# A helical minibinder against an HxlR-type helix-turn-helix protein

Target, an HTH hxlR-type domain-containing protein: MVTKVSEYGICPFATTQRVLTGKWALVIIYQLSTGTKRFNELQRLIPGITQTILTRHLRQLENDKIVERKVYAEVPPRVEYSLTEMGRKFQGVLDAIENWGLEYIEILN

Starting binder, 79 residues: SDESKPLFRMILAQLFIQYGFLAAGGASPEILEKFKDRLKRVKKAKKRGDSDDIYSEFIKFLQSIDDDDFDKAAEKLRS

Co-folded model of the target and the binder:
Amino acid sequence: MVTKVSEYGICPFATTQRVLTGKWALVIIYQLSTGTKRFNELQRLIPGITQTILTRHLRQLENDKIVERKVYAEVPPRVEYSLTEMGRKFQGVLDAIENWGLEYIEILN
Amino acid sequence: SDESKPLFRMILAQLFIQYGFLAAGGASPEILEKFKDRLKRVKKAKKRGDSDDIYSEFIKFLQSIDDDDFDKAAEKLRS
């Protein structure tokens, strides 16, 4: 029996790891959780992120179906970013981490 | 207060993941102690309910970490 395992590259666990291990991914998700944002608005809200890095993270989050990119036909075109339904549901993962982490912090004191 | 809850959630997730990276990479006791200190600062900021202070401290933390160092730690986690 041969299992051709590319499951780590396709499975939800791999997607979760990419989101959690991206240096700026969670802060981008946080900023989008408060509402739809344009690129320059996101960059201003995240001091220290470069345009190149923000572009890469937004592309990855869009590819992972966490972020939605919308282009409005205007002159010049208006581009907006927001969380997808799945991006908003990622909150359950963060809730679990928060609950555990609050207890863990008490132990470290 | 409740307004800082999503921010605090994001920060804790990031810090716990980074702690795992540092521990897996054999981080010195000094580095692990600095990590504990940052968790303590975040806890104090949450107790005060000052979300701007929480966010500012977290941004300073991210700025202090080289992107390459973070990527290396993330690769070790996936290997």
């Amino acid at each position: 029996m041969v299992t051709k395992v590319s499951e780590y590259g396709i499975c939800p666990f791999a997607t979760t790891q990419r989101v959690l291990t991206g240096k700026w991914a969670l802060v981008i998700i946080y900023q989008l959780s408060t509402g739809t944002k344009r690129f320059n608005e996101l960059q201003r809200l995240i001091p220290g992120i470069t345009q190149t890095i923000l572009t890469r993270h937004l592309r990855q989050l869009e590819n992972d179906k966490i972020v939605e990119r919308k282009v409005y036909a205007e002159v010049p075109p208006r581009v907006e970013y927001s969380l997808t339904e799945m991006g908003r549901k990622f909150q359950g993962v963060l809730d679990a981490i928060e609950n555990w982490g609050l207890e863990y912090i008490e132990i470290l004191n | 207060s409740d307004e800082s809850k999503p921010l605090f959630r994001m920060i804790l997730a990031q810090l716990f993941i980074q702690y795992g990276f540092l521990a897996a990479g054999g981080a010195s006791p000094e580095i692990l102690e600095k990590f504990k200190d940052r968790l303590k600062r975040v806890k104090k900021a949450k107790k005060r309910g000052d979300s701007d202070d929480i966010y500012s401290e977290f941004i300073k933390f991210l700025q202090s970490i080289d992107d390459d160092d973070f990527d290396k730690a993330a690769e070790k986690l996936r290997s």

In the starting model, binder helix 1 lay across a hydrophobic surface formed by target L20, L26, V27, Y30, L94 and I97, beside acidic D95 and E98. Helix 3 reached target V27, Y30 and P47, while its end, the following loop and helix 4 surrounded target K23. All structures here were predicted by computation, and all effects were calculated from their interfaces rather than measured.

Substitutions always refer to the binder. Each step was compared with the parent sequence, the best design up to that point.

## Around target Y30 and K23

The first step, K5→H/Q14→E/Y55→V, gave a poorer predicted binder. In the parent sequence, helix 1 residue Q14 hydrogen-bonded to the backbone of target K23, while K5 had no stable contact. Y55, on helix 3, lay against target V27 and Y30 and hydrogen-bonded to Q31 and the L45 backbone. Valine lacks tyrosine's reach and hydroxyl, but the variant could not be placed reliably, so the cause remained uncertain.

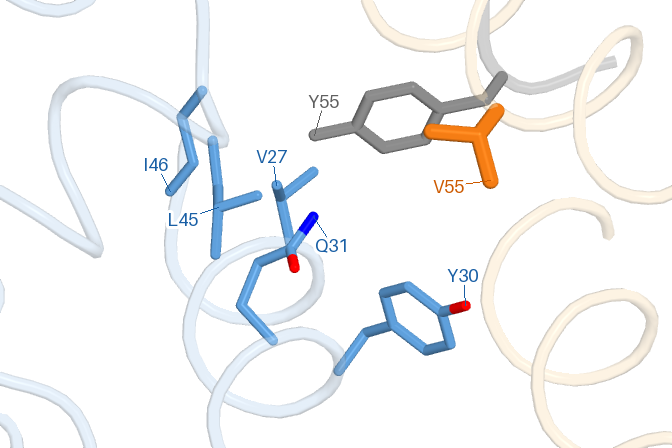
Y55→V near target V27, Y30, Q31, L45 and I46, with the old side chain gray, the new one orange and target residues blue. These views use one predicted model apiece and draw its polar contacts as dashes; the discussion ignores those that don't recur across predictions.

I65→F, in the loop after helix 3, was predicted to be neutral, and the starting sequence stayed. Both residues hydrogen-bonded to target K23 through their backbone, which plausibly explains the tolerance. Binder K43 lost its salt bridge to target E106, and binder R78 its hydrogen bond to T21, without evident cost.

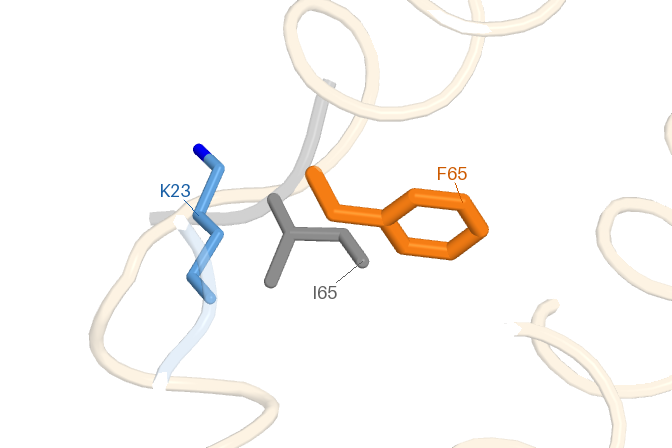
I65→F beside target K23.

## Helix 1 and the hydrophobic surface

With K5→R/A13→F/R38→Q, predicted affinity increased greatly, and all three substitutions entered the parent sequence. On helix 1, A13 had touched target L94 and I97; the phenylalanine also reached L20 and L26. Positions 5 and 38 had no persistent contacts before or after, while binder K46 gained a salt bridge to target E98 and binder I59 met V27. Fuller hydrophobic packing is a reasonable explanation, although the ring was never introduced alone.

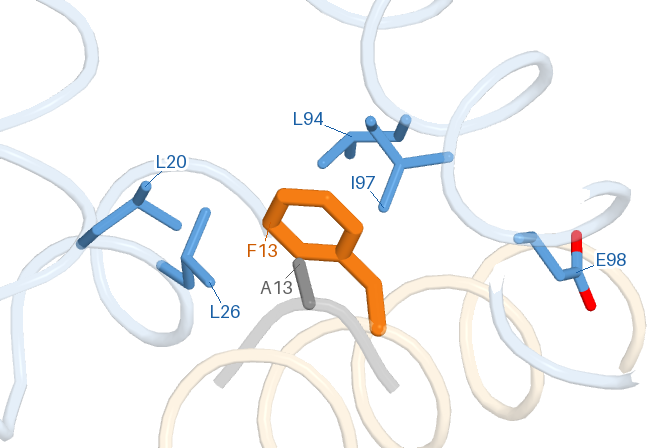
A13→F among target L20, L26, L94, I97 and E98.

M10→I was disfavored by the calculation and set aside. The methionine had spanned target L26, V27 and Y30, whereas isoleucine exchanged V27 for L94. New contacts from binder P6 to target Y30 and binder F13 to target F90 did not compensate. A flexible, unbranched chain may fit this spot better than an equally greasy branched one.

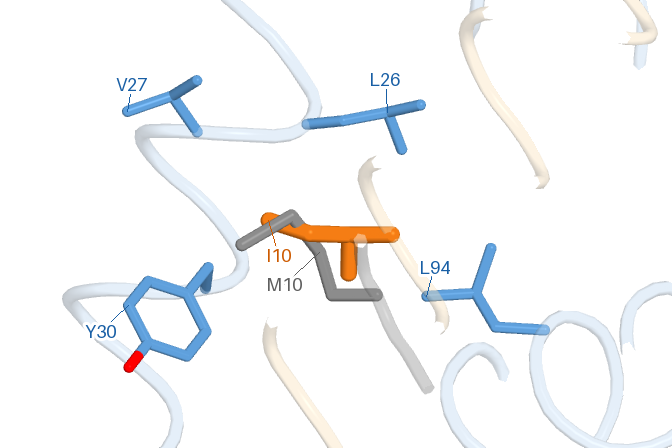
M10→I with target L26, V27, Y30 and L94.

F13→G/Q14→E/K43→M left predicted affinity essentially unchanged and was not adopted. Glycine only grazed target L26 and I97, and E14 kept contact with L26 but lost the hydrogen bond to the K23 backbone. Meanwhile M43, on helix 2, settled against target L102, and binder R9 gained a hydrogen bond to Q91. These gains may have offset the losses, but the result cautions against treating the F13 ring as indispensable.

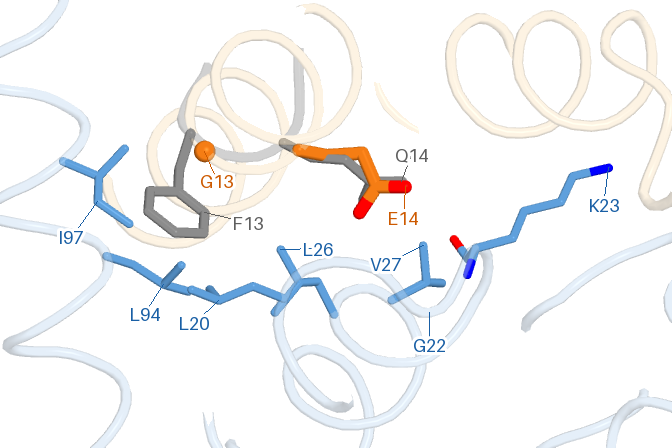
F13→G/Q14→E near target L20, G22, K23, L26, V27, L94 and I97.

## The borders of the hydrophobic surface

The calculation was indifferent to R9→K/Y55→F/L77→F, so the parent sequence stood. K9 gave up contact with target L94 but formed salt bridges with both D95 and E98. F55 lost tyrosine's hydrogen bonds while staying against target V27, Y30 and Q31. On helix 4, F77 reached target Q17 and T21, where leucine had made no lasting contact. The hydroxyl at 55 was thus expendable in this combination, perhaps because of gains elsewhere.

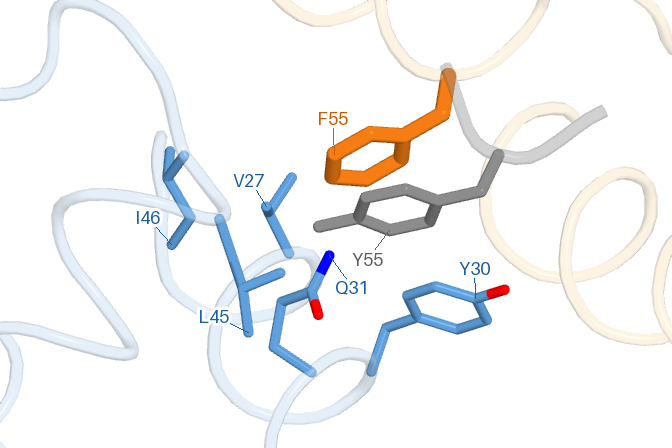
Y55→F with target V27, Y30, Q31, L45 and I46.

L7→A made neither a better nor a poorer predicted binder and was not kept. Alanine still touched target Y30, suggesting that this helix 1 position needed little bulk. Elsewhere, binder F13 reached target F90, and binder R78 approached the similarly charged target R18.

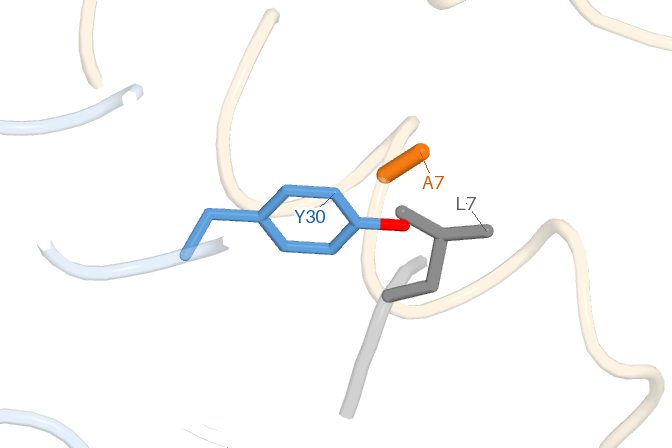
L7→A beside target Y30.

The charge reversal R9→E was predicted to be neutral, leaving R9 in place. Arginine had contacted target L94, D95 and E98, with a salt bridge to D95. Glutamate retained only the E98 contact and put two negative charges close together. The salt bridge apparently contributed little, as often happens at an interface edge where water screens charges.

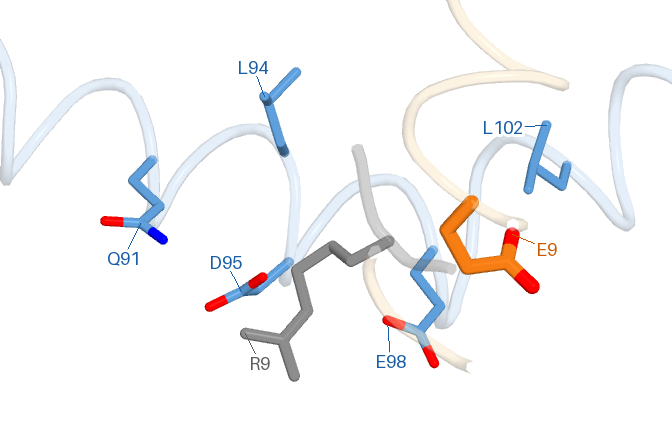
R9→E near target Q91, L94, D95, E98 and L102.

## Side chains behind and beside the contact face

Predicted affinity decreased with Y19→V, which was dropped. Neither residue at this helix 1 position held a contact with the target, and the only gain was binder F13 touching target F90. The contacts did not explain the result. Valine's low helix propensity, or lost packing within the binder, might have mattered.

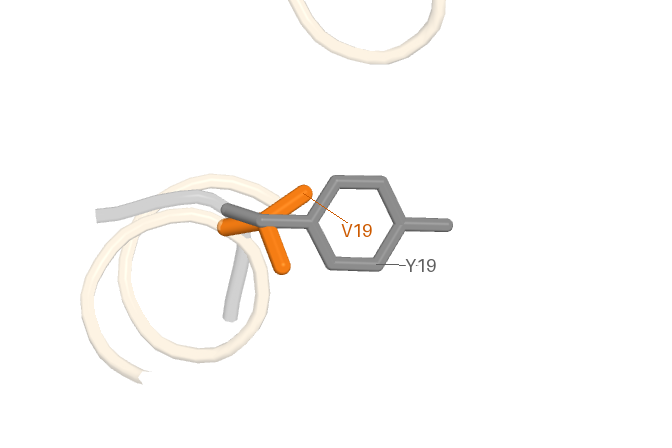
Y19→V, with the old binder laid onto the new pose and no target residue close enough to draw.

F58→Y, on helix 3, was predicted to be deleterious and was not retained. Phenylalanine had just brushed target V27, and tyrosine packed against it more fully; binder F13 again reached target F90. More contact was therefore no guarantee of improvement. One possibility is that the added hydroxyl sat in nonpolar surroundings without a partner.

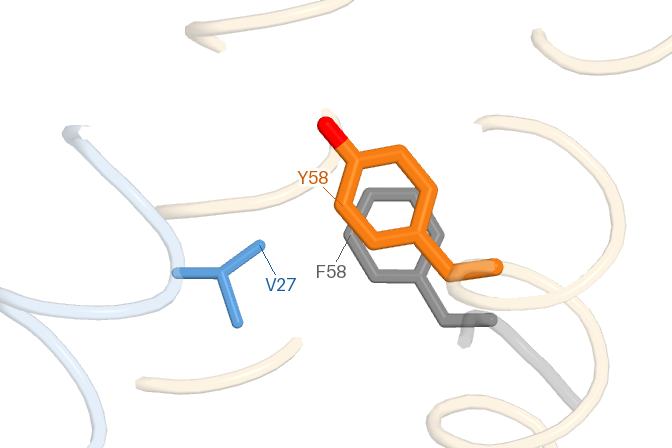
F58→Y beside target V27.

## Target V27, Y30 and the stretch around K23

M10→W/L39→N/L62→G produced a much poorer predicted binder and was discarded. Tryptophan reached target I29, F90 and L94 but, like isoleucine, lost V27. Glycine at the end of helix 3 preserved the backbone hydrogen bond to target K23 while giving up leucine's packing on K23 and W24. Position 39 had no stable contact in either form. Binder Q14 also lost its hydrogen bond, and binder K46 its salt bridge. A bulky ring displacing helix 1 and a gap at 62 could both have contributed.

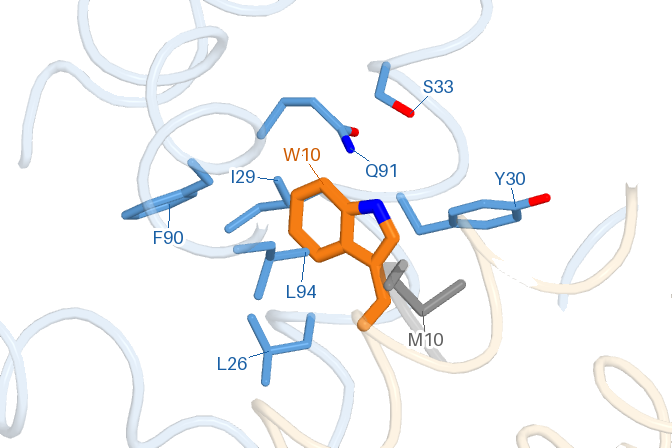
M10→W among target L26, I29, Y30, S33, F90, Q91 and L94.

The calculation disfavored L7→F/Y55→F/F70→Y, and the parent sequence was kept. F7 still met target Y30, and Y70, on helix 4, still met K23. F55, however, held only V27, losing Y30, L45 and the hydrogen bonds. Since F55 had been tolerated earlier while still touching Y30, that lost packing may have mattered, perhaps through crowding by F7.

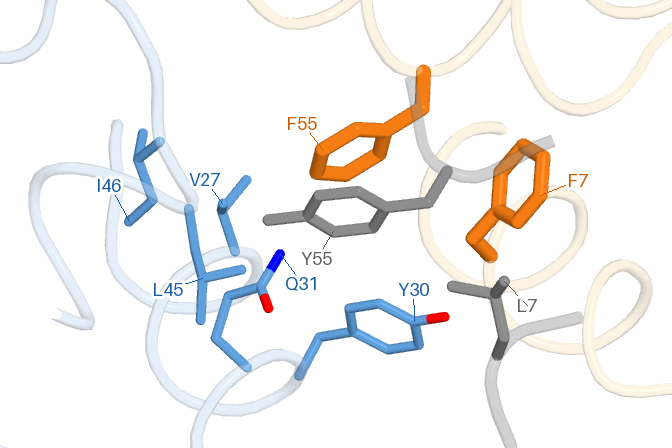
Y55→F/L7→F around target V27, Y30, Q31, L45 and I46.

Q14→R lowered predicted affinity and was not carried forward. Arginine kept the hydrogen bond to the target K23 backbone and added others to the backbones of L20 and G22. Yet binder R9 lost target L94, M10 lost L26, and Y55 lost Y30. Accommodating the long side chain seems to have cost more in surrounding packing than its hydrogen bonds returned.

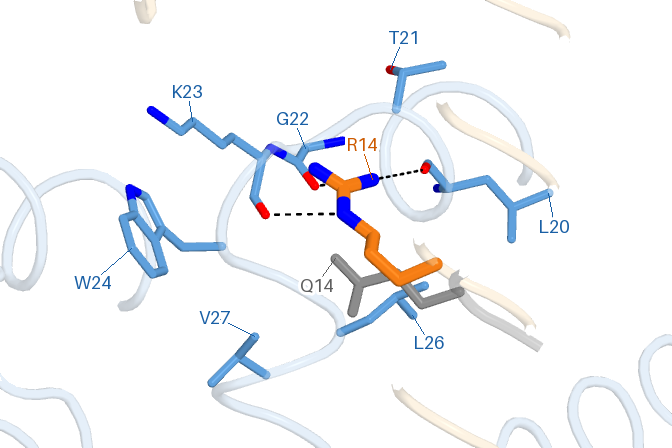
Q14→R near target L20, T21, G22, K23, W24, L26 and V27.

I17→Q/Y55→H/D67→S was predicted to be strongly deleterious and was abandoned. In the parent sequence, I17 on helix 1 touched target L20, Y55 bridged the patch around Y30, and D67 on helix 4 formed a salt bridge with K23. The substitutions made two packing residues more polar and removed that negative charge. No dependable binding pose emerged, so their effects could not be separated.

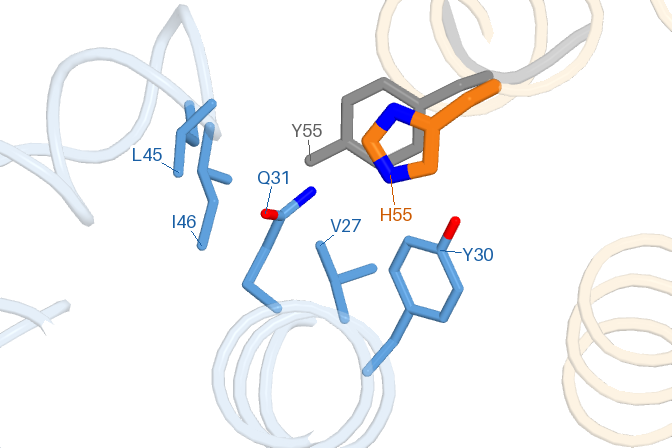
Y55→H, with the variant laid onto the earlier design's pose, near target V27, Y30, Q31, L45 and I46.

## From the target P47 loop back to L26

Q63→H gave a better predicted binder, which became the parent sequence. Near the end of helix 3, glutamine had hydrogen-bonded to the backbone of target P47 and touched G48. Histidine preserved both interactions and added packing on W24. Its compact ring probably suited a site offering a backbone hydrogen bond beside an aromatic surface.

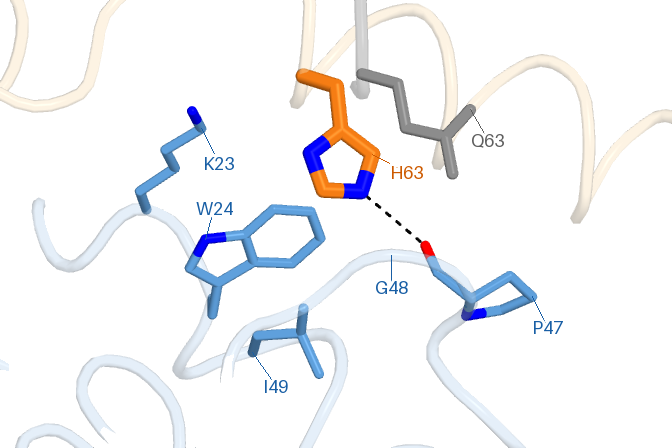
Q63→H with target K23, W24, P47, G48 and I49.

Q14→A was favored by the calculation and joined the parent sequence. Alanine stayed against target L26 but could not hydrogen-bond to the K23 backbone; binder Q18, one helical turn along, took over that role. Binder I59 also reached target I46, while F21 lost L20. Together with the arginine result, this suggests that a small residue at 14 let its neighbors fit better.

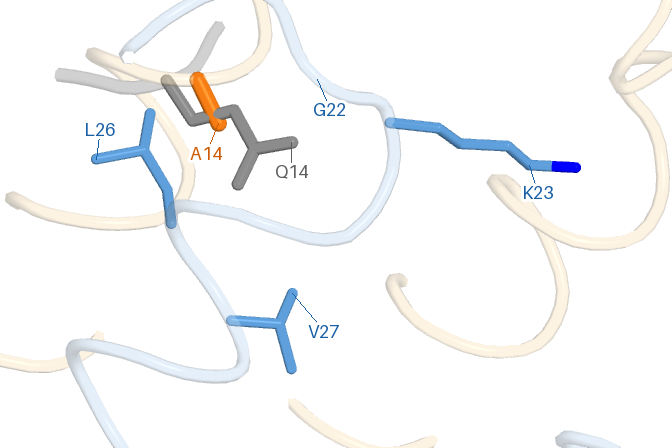
Q14→A near target G22, K23, L26 and V27.

After M10→H/F21→T/H63→Y, predicted affinity decreased sharply, and none of the three was kept. H10 hydrogen-bonded to target Q91 and met I29 and L94, but left L26 and V27. Binder T21 still touched target T21. Y63 retained its packing and added hydrogen bonds to the backbones of target G48 and I49, while binder Y55 lost Y30 and I59 lost I46. Position 10 is a plausible cause, since every replacement there lost V27, but this step did not isolate it.

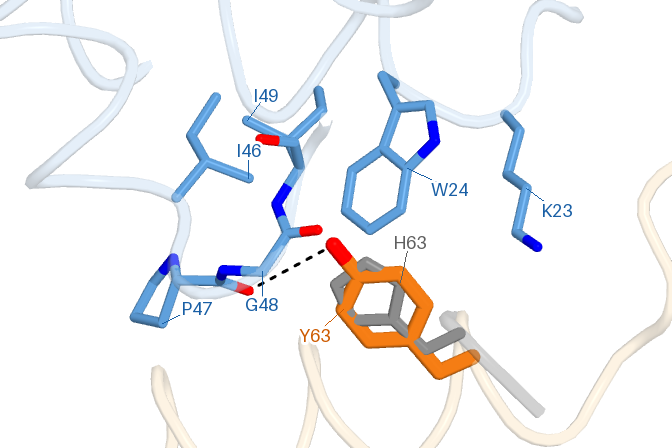
H63→Y with target K23, W24, I46, P47, G48 and I49.

F13→L was predicted to be neutral, and phenylalanine remained. Leucine kept target L94 and I97 and added E98, but no longer reached L20, L26 or F90. Binder I17 picked up target L20, while A14 lost L26. A neighbor covering part of the vacated surface may explain why the smaller side chain sufficed.

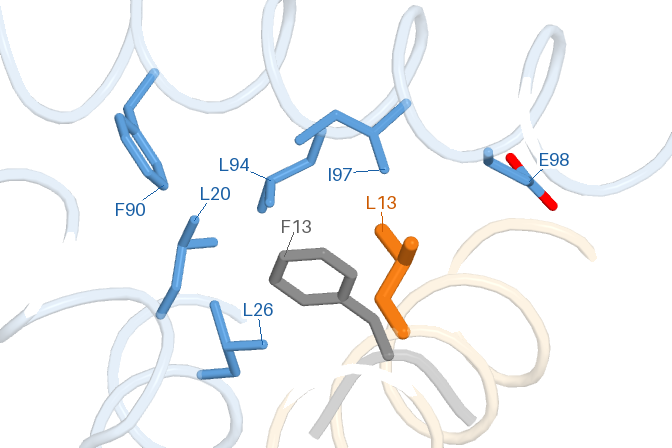
F13→L among target L20, L26, F90, L94, I97 and E98.

## What the target wants from a binder

The best design carried K5→R/A13→F/Q14→A/R38→Q/Q63→H and was a far better predicted binder than the start, with a confidently modelled interface.

Final sequence: SDESRPLFRMILFALFIQYGFLAAGGASPEILEKFKDQLKRVKKAKKRGDSDDIYSEFIKFLHSIDDDDFDKAAEKLRS

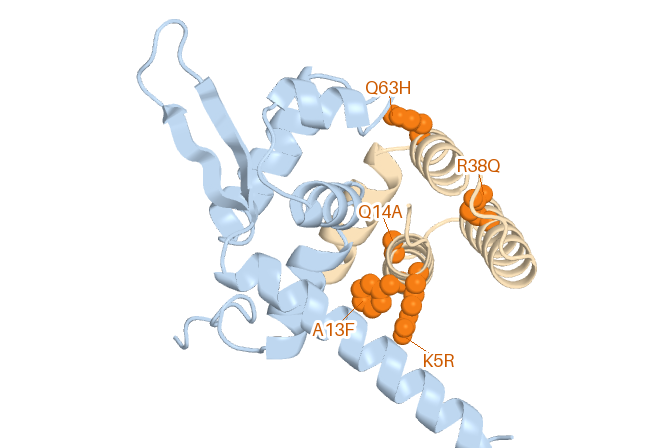
The final complex, with the target pale blue, the binder pale orange and side chains that differ from the start as orange spheres.

The predictions favor hydrophobic coverage of target L20, L26, V27, Y30, L94 and I97. On binder helix 1, that means flexible methionine at 10, small alanine at 14 with Q18 bonding to the target K23 backbone, and phenylalanine or leucine at 13, although the need for bulk there was not established.

On helix 3, they favor an aromatic residue at 55 that stays against target Y30, with tyrosine the safest choice, phenylalanine at 58, and histidine at 63 between target W24 and the P47 loop. Binder L62, the I65 backbone, D67 and F70 surrounded target K23 in the final model, though L62, D67 and F70 were changed only in combinations.

Positions 7, 9 and 65 appeared permissive. Binder R5 and R9 ended up paired with the target's acidic edge, but the charge at 9 was dispensable. The predictions argue against branched or ring-bearing residues at 10, arginine at 14, a hydroxyl at 58 and valine at 19, and against gaining hydrogen bonds at the expense of existing hydrophobic packing.